User: The target is a DUF4625 domain-containing protein from a Bacteroidota bacterium.

Target sequence: MKNTLKTLLIATLIISLSACKDDESTPEPPAVNFLFADPISEKAYGFGDTVHINGVITFDNELHGYELNIHSEHFDSTVHTVHNHEDGKTIHVHSHWVNDLTHHTDMTLTIDALTDHDGTKGTKVIHFHCHPM

Starting nanobody, numbered sequentially: QVQLVESGGGLVQPGGSLRLSCAASRSVSSFALVGWYRQAPGKERESVASHFLGLATEYADSVKGRFTISRDNAKNTVYLQMNSLKPEDTAVYYCTTQSEGDEEKSWGQGTQVTVSS

Computed backbone of the complex, before any changes:
């Protein structure tokens, strides 16, 4: 009795990797909390408007600074960066950037809060918009 | 889910005062951020006052020294005291809250403040 099956199911081999790692996990640290008053999500800024960045980052353990980036999607470029090296359980974020862009663009603000010295981090993303003159 | 209801808006003459109230469906002592925002006709919303629980209070430069955010835990209410009101303070005022661990703010429906002779 000859059963020839044309089975091209290669995609089923990938599933097993996730299960093997769960048994050796350490407990994850508490999550980083991001409390930002500004920018307001999806707010539009005109040419010459100041984009204020006002917020607080908290963590149950010690934070080891943060990195902050504003990226323009239209220009595919970083327009503002902050590197903060403050240690503590609470870090205030106060920064600003003045919109001088010459085309309509979606903007991505990313804040990475460092939770240890080997690059482990919590991340906050806020979207907003910029208009030209 | 947090429900926020603003009240206390109205028509007032320049130089007058109003106190806005924001009644919350959850204890105001549990919020990590409370704030007031406003939106004037034809403009984007702007922050007016922000209070980070146990930490700091920030005010917009245009209202600094005239407006005060506060809360009353017994009444479960956040307030905005607005003094020396100017026509440029005319806007819909929104209350906001954010609990620790929440990704987004909760917003009220707003209360109209009109400053006009």
């Amino acid at each position: 009795m000859k059963n020839t099956l044309k089975t091209l199911l290669i995609a089923t081999l990938i599933i097993s990797l996730s299960a093997c790692k769960d048994d050796e996990s350490t407990p994850e640290p508490p999550a980083v909390n991001f409390l930002f008053a500004d920018p307001i999500s999806e707010k539009a800024y005109g040419f010459g408007d100041t984009v204020h960045i006002n917020g607080v980052i908290t963590f149950d353990n010690e934070l080891h600074g943060y990195e902050l980036n504003i990226h323009s999607e239209h220009f595919d470029s970083t327009v503002h960066t902050v590197h903060n090296h403050e240690d503590g359980k609470t870090i205030h974020v106060h920064s600003h950037w003045v919109n001088d862009l010459t085309h309509h663009t979606d903007m991505t603000l990313t804040i990475d809060a460092l939770t240890d010295h080997d690059g482990t981090k919590g991340t906050k993303v806020i979207h907003f918009h910029c208009h030209p003159m | 889910q947090v429900q926020l209801v603003e009240s206390g808006g109205g028509l007032v003459q320049p130089g007058g005062s109003l106190r806005l109230s924001c009644a919350a469906s959850r204890s105001v002592s549990s919020f990590a951020l409370v704030g007031w925002y406003r939106q004037a006709p034809g403009k984007e919303r702007e922050s007016v006052a922000s209070h980070f629980l146990g930490l700091a209070t920030e005010y917009a430069d245009s209202v600094k020294g005239r407006f005060t955010i506060s809360r009353d835990n017994a009444k479960n209410t956040v307030y905005l005291q607005m003094n020396s009101l100017k026509p440029e303070d005319t806007a819909v005022y929104y209350c906001t809250t954010q609990s620790e661990g929440d990704e987004e703010k909760s917003w009220g429906q707003g209360t109209q403040v009109t400053v006009s002779s």

Advisor: All structures and changes in binding discussed here come from computation, not measurement.

User: What happens if the binder's CDR3 takes Q to L at position 98, E to S at 100 and E to Y at 103?

Advisor: Predicted affinity is far lower. In the parent, Q98 rests against target L35, E100 hydrogen-bonds to target N33, and the E103 backbone bonds to target K124. The variant has no reliable pose, and no single replacement can be blamed.

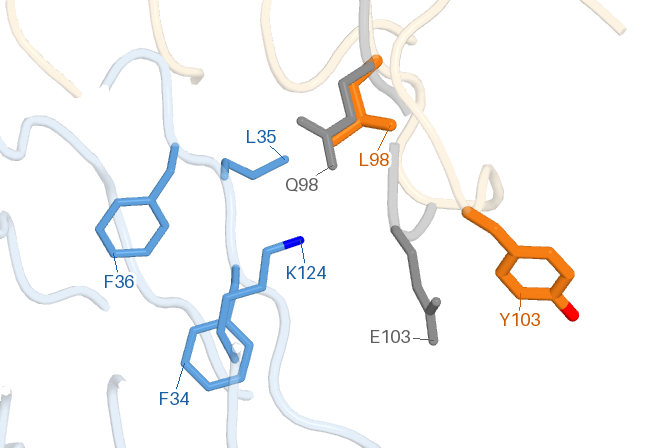
Binder E to Y at 103 and Q to L at 98 are overlaid on the parent's pose near target F34, L35, F36 and K124, with old side chains gray, new ones orange and target residues blue. These views use one predicted model apiece and draw its polar contacts as dashes; the discussion ignores those that don't recur across predictions.

User: And L to I at position 33, in CDR1?

Advisor: This is predicted to impair binding severely. Binder L33 packs against target L35, whereas the isoleucine variant cannot be placed with confidence. Both are hydrophobic, so branching nearer the backbone may fit poorly in these surroundings.

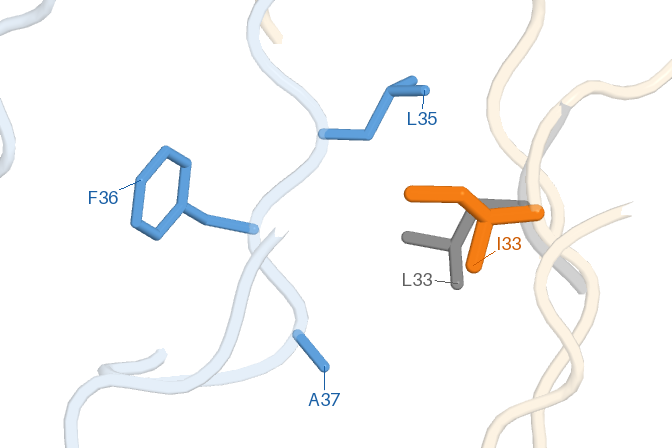
L to I at 33 is overlaid on the parent's pose beside target L35, F36 and A37.

User: What about F to Q at position 52, in CDR2?

Advisor: It underperforms badly in silico. The ring covers target L35, G55 and V56, and with glutamine no dependable pose emerges. A polar amide is probably a poor partner for that nonpolar patch.

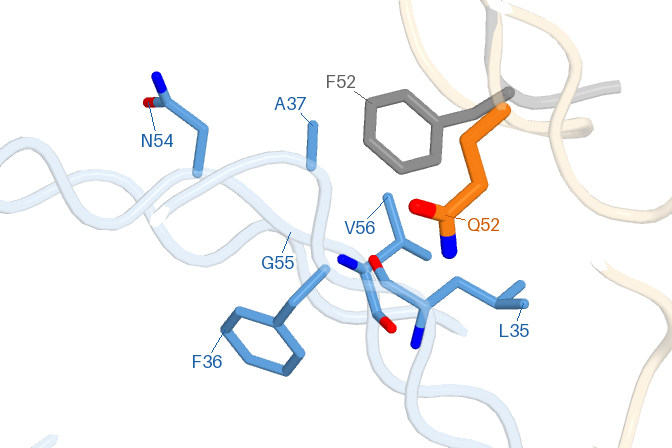
F to Q at 52 is overlaid on the parent's pose near target L35, A37, G55 and V56.

User: And F to D at the same position?

Advisor: Predicted affinity is lower. The binder adopts another pose, with its D52 hydrogen-bonding to target H92 and H94. Those bonds apparently do not make up for leaving the hydrophobic patch.

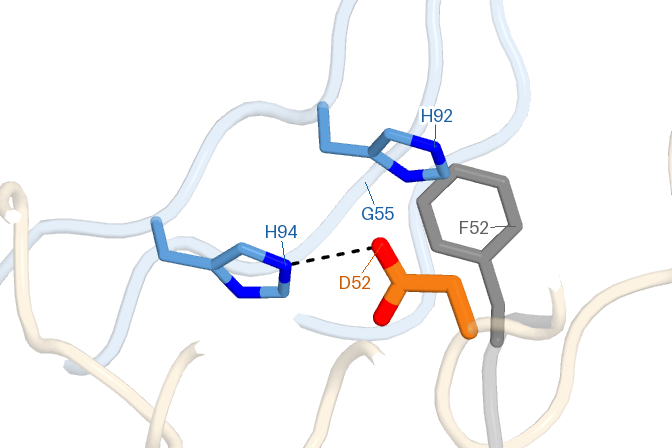
F to D at 52 appears with target G55, H92 and H94, the parent overlaid on the variant's pose.

User: What does S to R at position 99 do?

Advisor: It is predicted to be harmless, with no real gain. Either side chain at this CDR3 position only grazes target L35. Elsewhere, binder F52 gains contact with target N54, while binder L55 loses target T90. The parent stays.

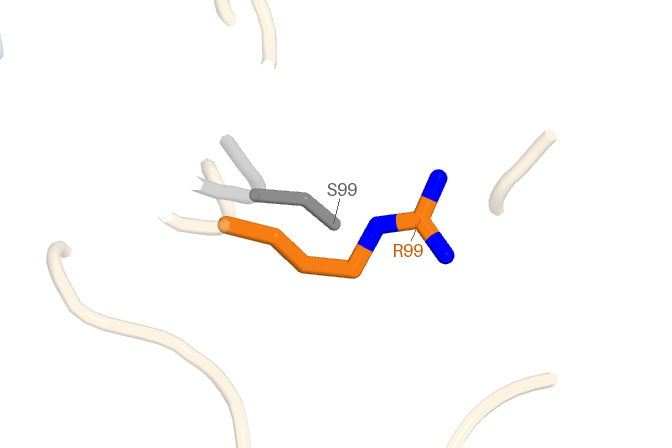
S to R at 99 is shown with no target residue near enough to draw.

User: How about A to D at position 56, in CDR2?

Advisor: This is predicted to improve binding, and it is carried forward. Alanine hardly reaches target H92, but aspartate lies against it and forms a hydrogen bond. That added reach may explain the gain, even though binder E100 loses its bond to target N33.

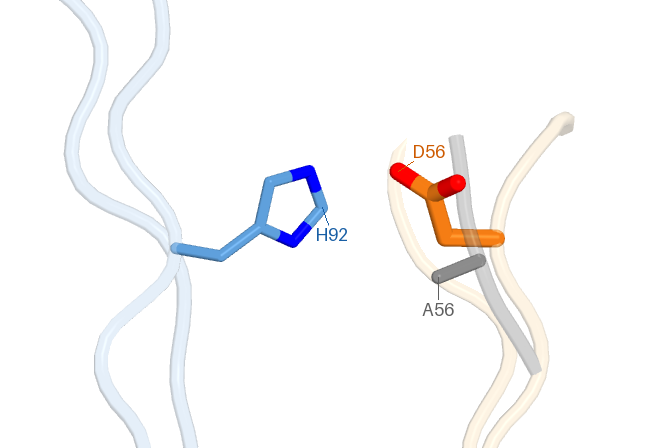
A to D at 56 is shown beside target H92.

User: Next is K to Y at position 105, in CDR3.

Advisor: Predicted affinity drops sharply. The lysine hydrogen-bonds to the backbone of target F36, and the tyrosine variant lacks a credible pose. A rigid ring may be unable to present a donor where a slender, flexible chain can.

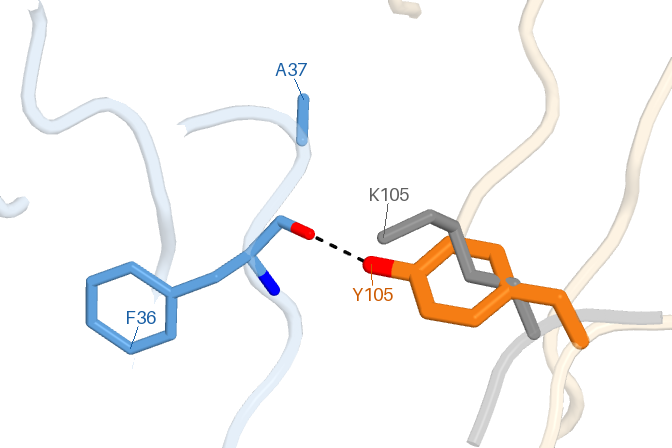
K to Y at 105 is shown near target F36 and A37.

User: And E to L at position 100?

Advisor: It outperforms the parent in silico and takes its place. Leucine leans on target N33 just as glutamate does, and the parent already lacks the hydrogen bond there. Binder E104 gains a salt bridge to target K124, and framework W107 meets target I40, so the benefit may come from a better-seated CDR3.

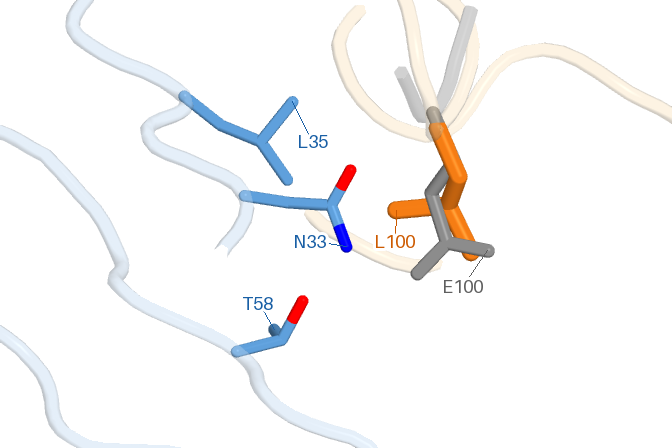
E to L at 100 is shown with target N33, L35 and T58.

User: What about D to I at position 56?

Advisor: Predicted affinity is about unchanged, so the parent stays. In this parent, binder D56 no longer holds a steady contact. Isoleucine packs against target H92, as does binder E58, but the binder's E104 salt bridge and W107 contact disappear, perhaps cancelling the gain.

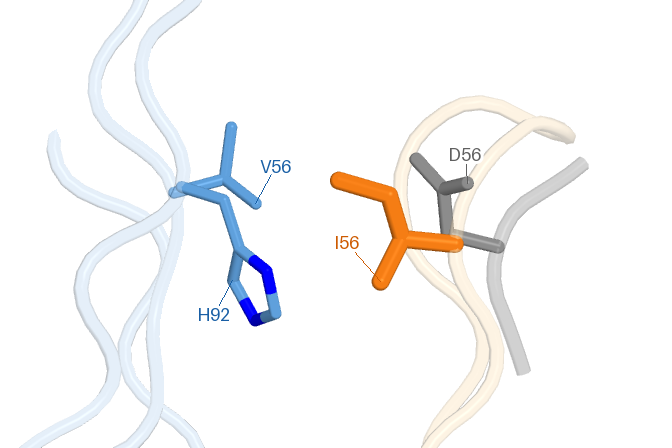
D to I at 56 is shown near target V56 and H92.

User: And L to G at position 33?

Advisor: The replacement is predicted to be very harmful. Glycine has no side chain to set against target L35, and no trustworthy pose remains. Lost packing and a looser backbone could both contribute.

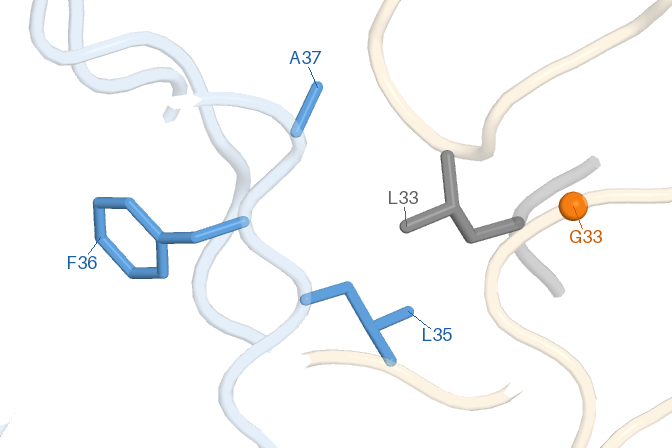
L to G at 33 is shown with target L35, F36 and A37.

User: Suppose a step combines D to I at 56, Q to E at 98 and K to P at 105.

Advisor: It underperforms heavily in silico, with no convincing pose. In this parent, binder Q98 and K105 bond to the backbones of target F34 and F36, respectively. Neither glutamate nor proline has a side-chain donor to replace them. Since I56 alone is neutral, suspicion falls on the CDR3 pair, though this step cannot separate them.

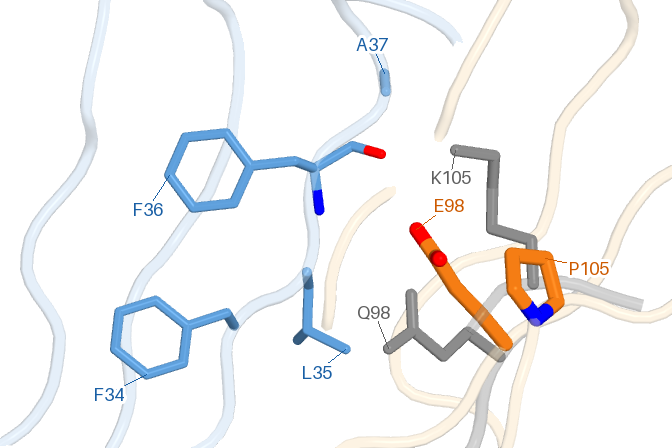
Q to E at 98 and K to P at 105 are overlaid on the parent's pose along target F34 to A37.

User: What does F to V at position 52 do?

Advisor: It is predicted to impair binding. Valine still touches target L35 and V56 but misses G55, and framework S47 loses its hydrogen bond to target D38. Being hydrophobic seems insufficient here without the ring's breadth.

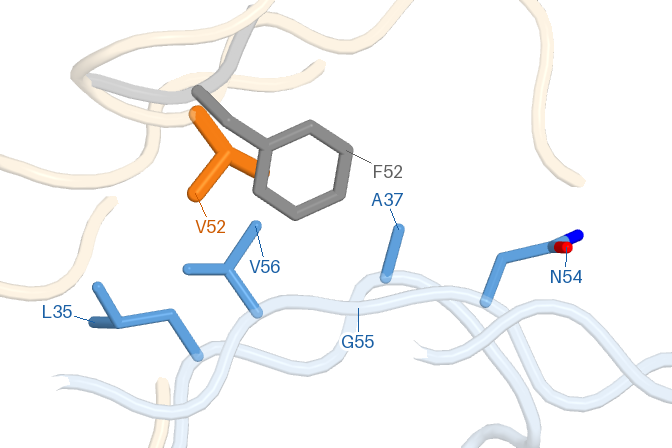
F to V at 52 is shown with target L35, A37, N54, G55 and V56.

User: How about L to W at 33, S to F at 50 and E to P at 104?

Advisor: Predicted affinity is much lower. Binder W33 contacts target L35 and adds A37, while F50, replacing a serine that only brushes target A37, packs against A37 and N54. But P104 forfeits the salt bridge to target K124, and binder Q98, G101 and E103 lose their bonds to target F34, N33 and K124. The added bulk, the proline or both may displace CDR3.

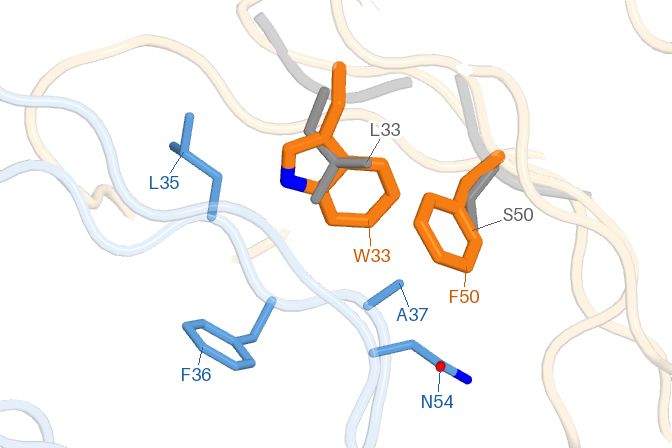
L to W at 33 and S to F at 50 are shown with target L35, F36, A37 and N54.

User: And L to I at 33, F to L at 52 and E to V at 58?

Advisor: Together they are predicted to be harmless, and the parent stays. Binder I33 now reaches target F36 and V56 as well as L35, while L52 keeps only target G55. Binder V58 trades hydrogen bonds to target N54 and H94 for packing on N54. Binder D56 picks up target H94, but Q98 and E103 lose their bonds. The earlier setback with I33 thus seems to depend on its surroundings.

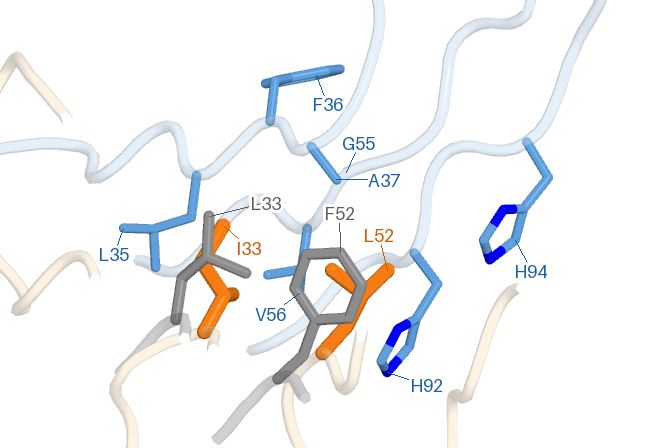
F to L at 52 and L to I at 33 are shown with target L35, F36, G55, V56 and H94.

User: What about Q to E at position 98 alone?

Advisor: This is predicted to be harmful. Glutamate still touches target L35 but cannot donate the amide's hydrogen bond to the target F34 backbone. The bond from binder G101 to target N33 and the E104 salt bridge also go, suggesting that Q98 steadies the loop.

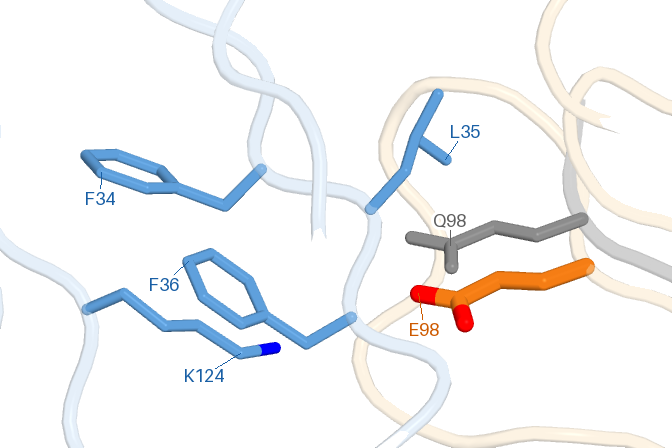
Q to E at 98 is shown with target F34, L35, F36 and K124.

User: Next come L to G at 55, D to I at 56 and S to E at 99.

Advisor: The combination outperforms the parent in silico and is carried forward. Binder positions 55 and 99 make no stable contact before or after. Binder I56 gains packing against target H92, and F52 extends to target A37. Because I56 alone is neutral, the other replacements probably matter, but the contacts do not show how.

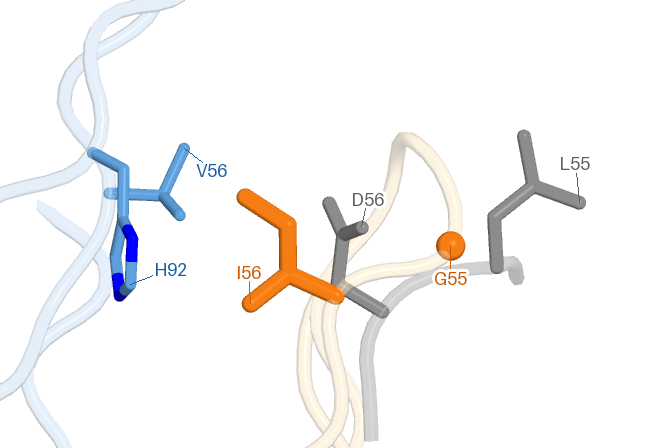
D to I at 56 and L to G at 55 are shown near target V56 and H92.

User: And G to V at 55, E to N at 58 and K to Q at 105?

Advisor: Predicted affinity hardly moves, so the parent stays. Binder position 55 still has no lasting contact, and N58 only skims target N54 and H92, giving up glutamate's bond to H92. Binder Q105 keeps the bond to the target F36 backbone, suggesting that a donor matters more there than a charge.

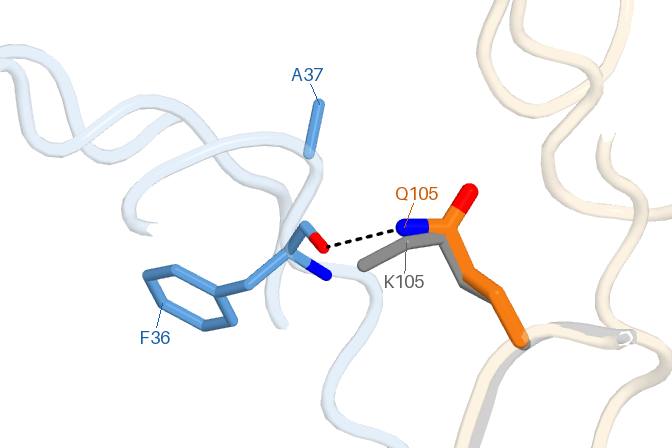
K to Q at 105 is shown beside target F36 and A37.

User: Which design comes out best overall?

Advisor: It is the one carrying L to G at 55, A to I at 56, S to E at 99 and E to L at 100. Its predicted affinity is far higher than the starting design's, and its interface is modelled with confidence.

Final sequence: QVQLVESGGGLVQPGGSLRLSCAASRSVSSFALVGWYRQAPGKERESVASHFLGGITEYADSVKGRFTISRDNAKNTVYLQMNSLKPEDTAVYYCTTQELGDEEKSWGQGTQVTVSS

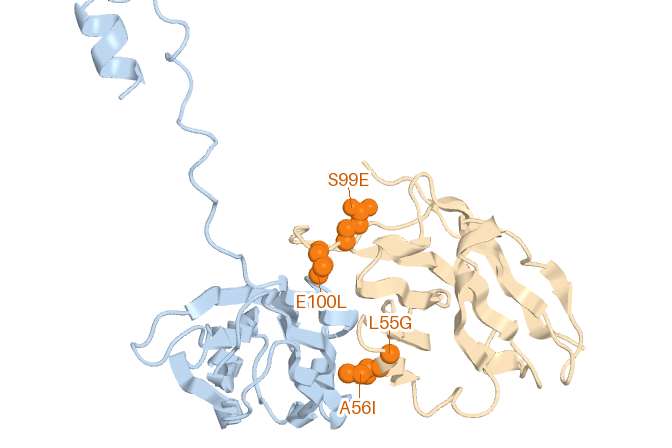
The whole final complex shows the target in pale blue and the binder in pale orange, with side chains that differ from the start as orange spheres.

User: What does this target want from a binder?

Advisor: The predictions favor hydrophobic cover around target L35, from leucine at binder position 33 and a broad ring at 52. They favor flexible donors at 98 and 105, glutamine at the former and lysine or perhaps glutamine at the latter, for the backbone of target F34 and F36. Leucine at 100 suits target N33, and CDR3 is anchored through the G101 and E103 backbones and the E104 salt bridge to target K124.

Framework Y37, E44, R45, S47 and W107 hold target A37, D38, I40, K43 and A44, though none is tested by replacement. Binder position 56 can meet target H92 with aspartate or isoleucine, while 55 and 99 appear tolerant.

The predictions argue against polar or small side chains at 52, glycine or a lone switch to isoleucine at 33, glutamate at 98, tyrosine at 105, and combinations that add bulk or proline at the expense of CDR3's hydrogen bonds.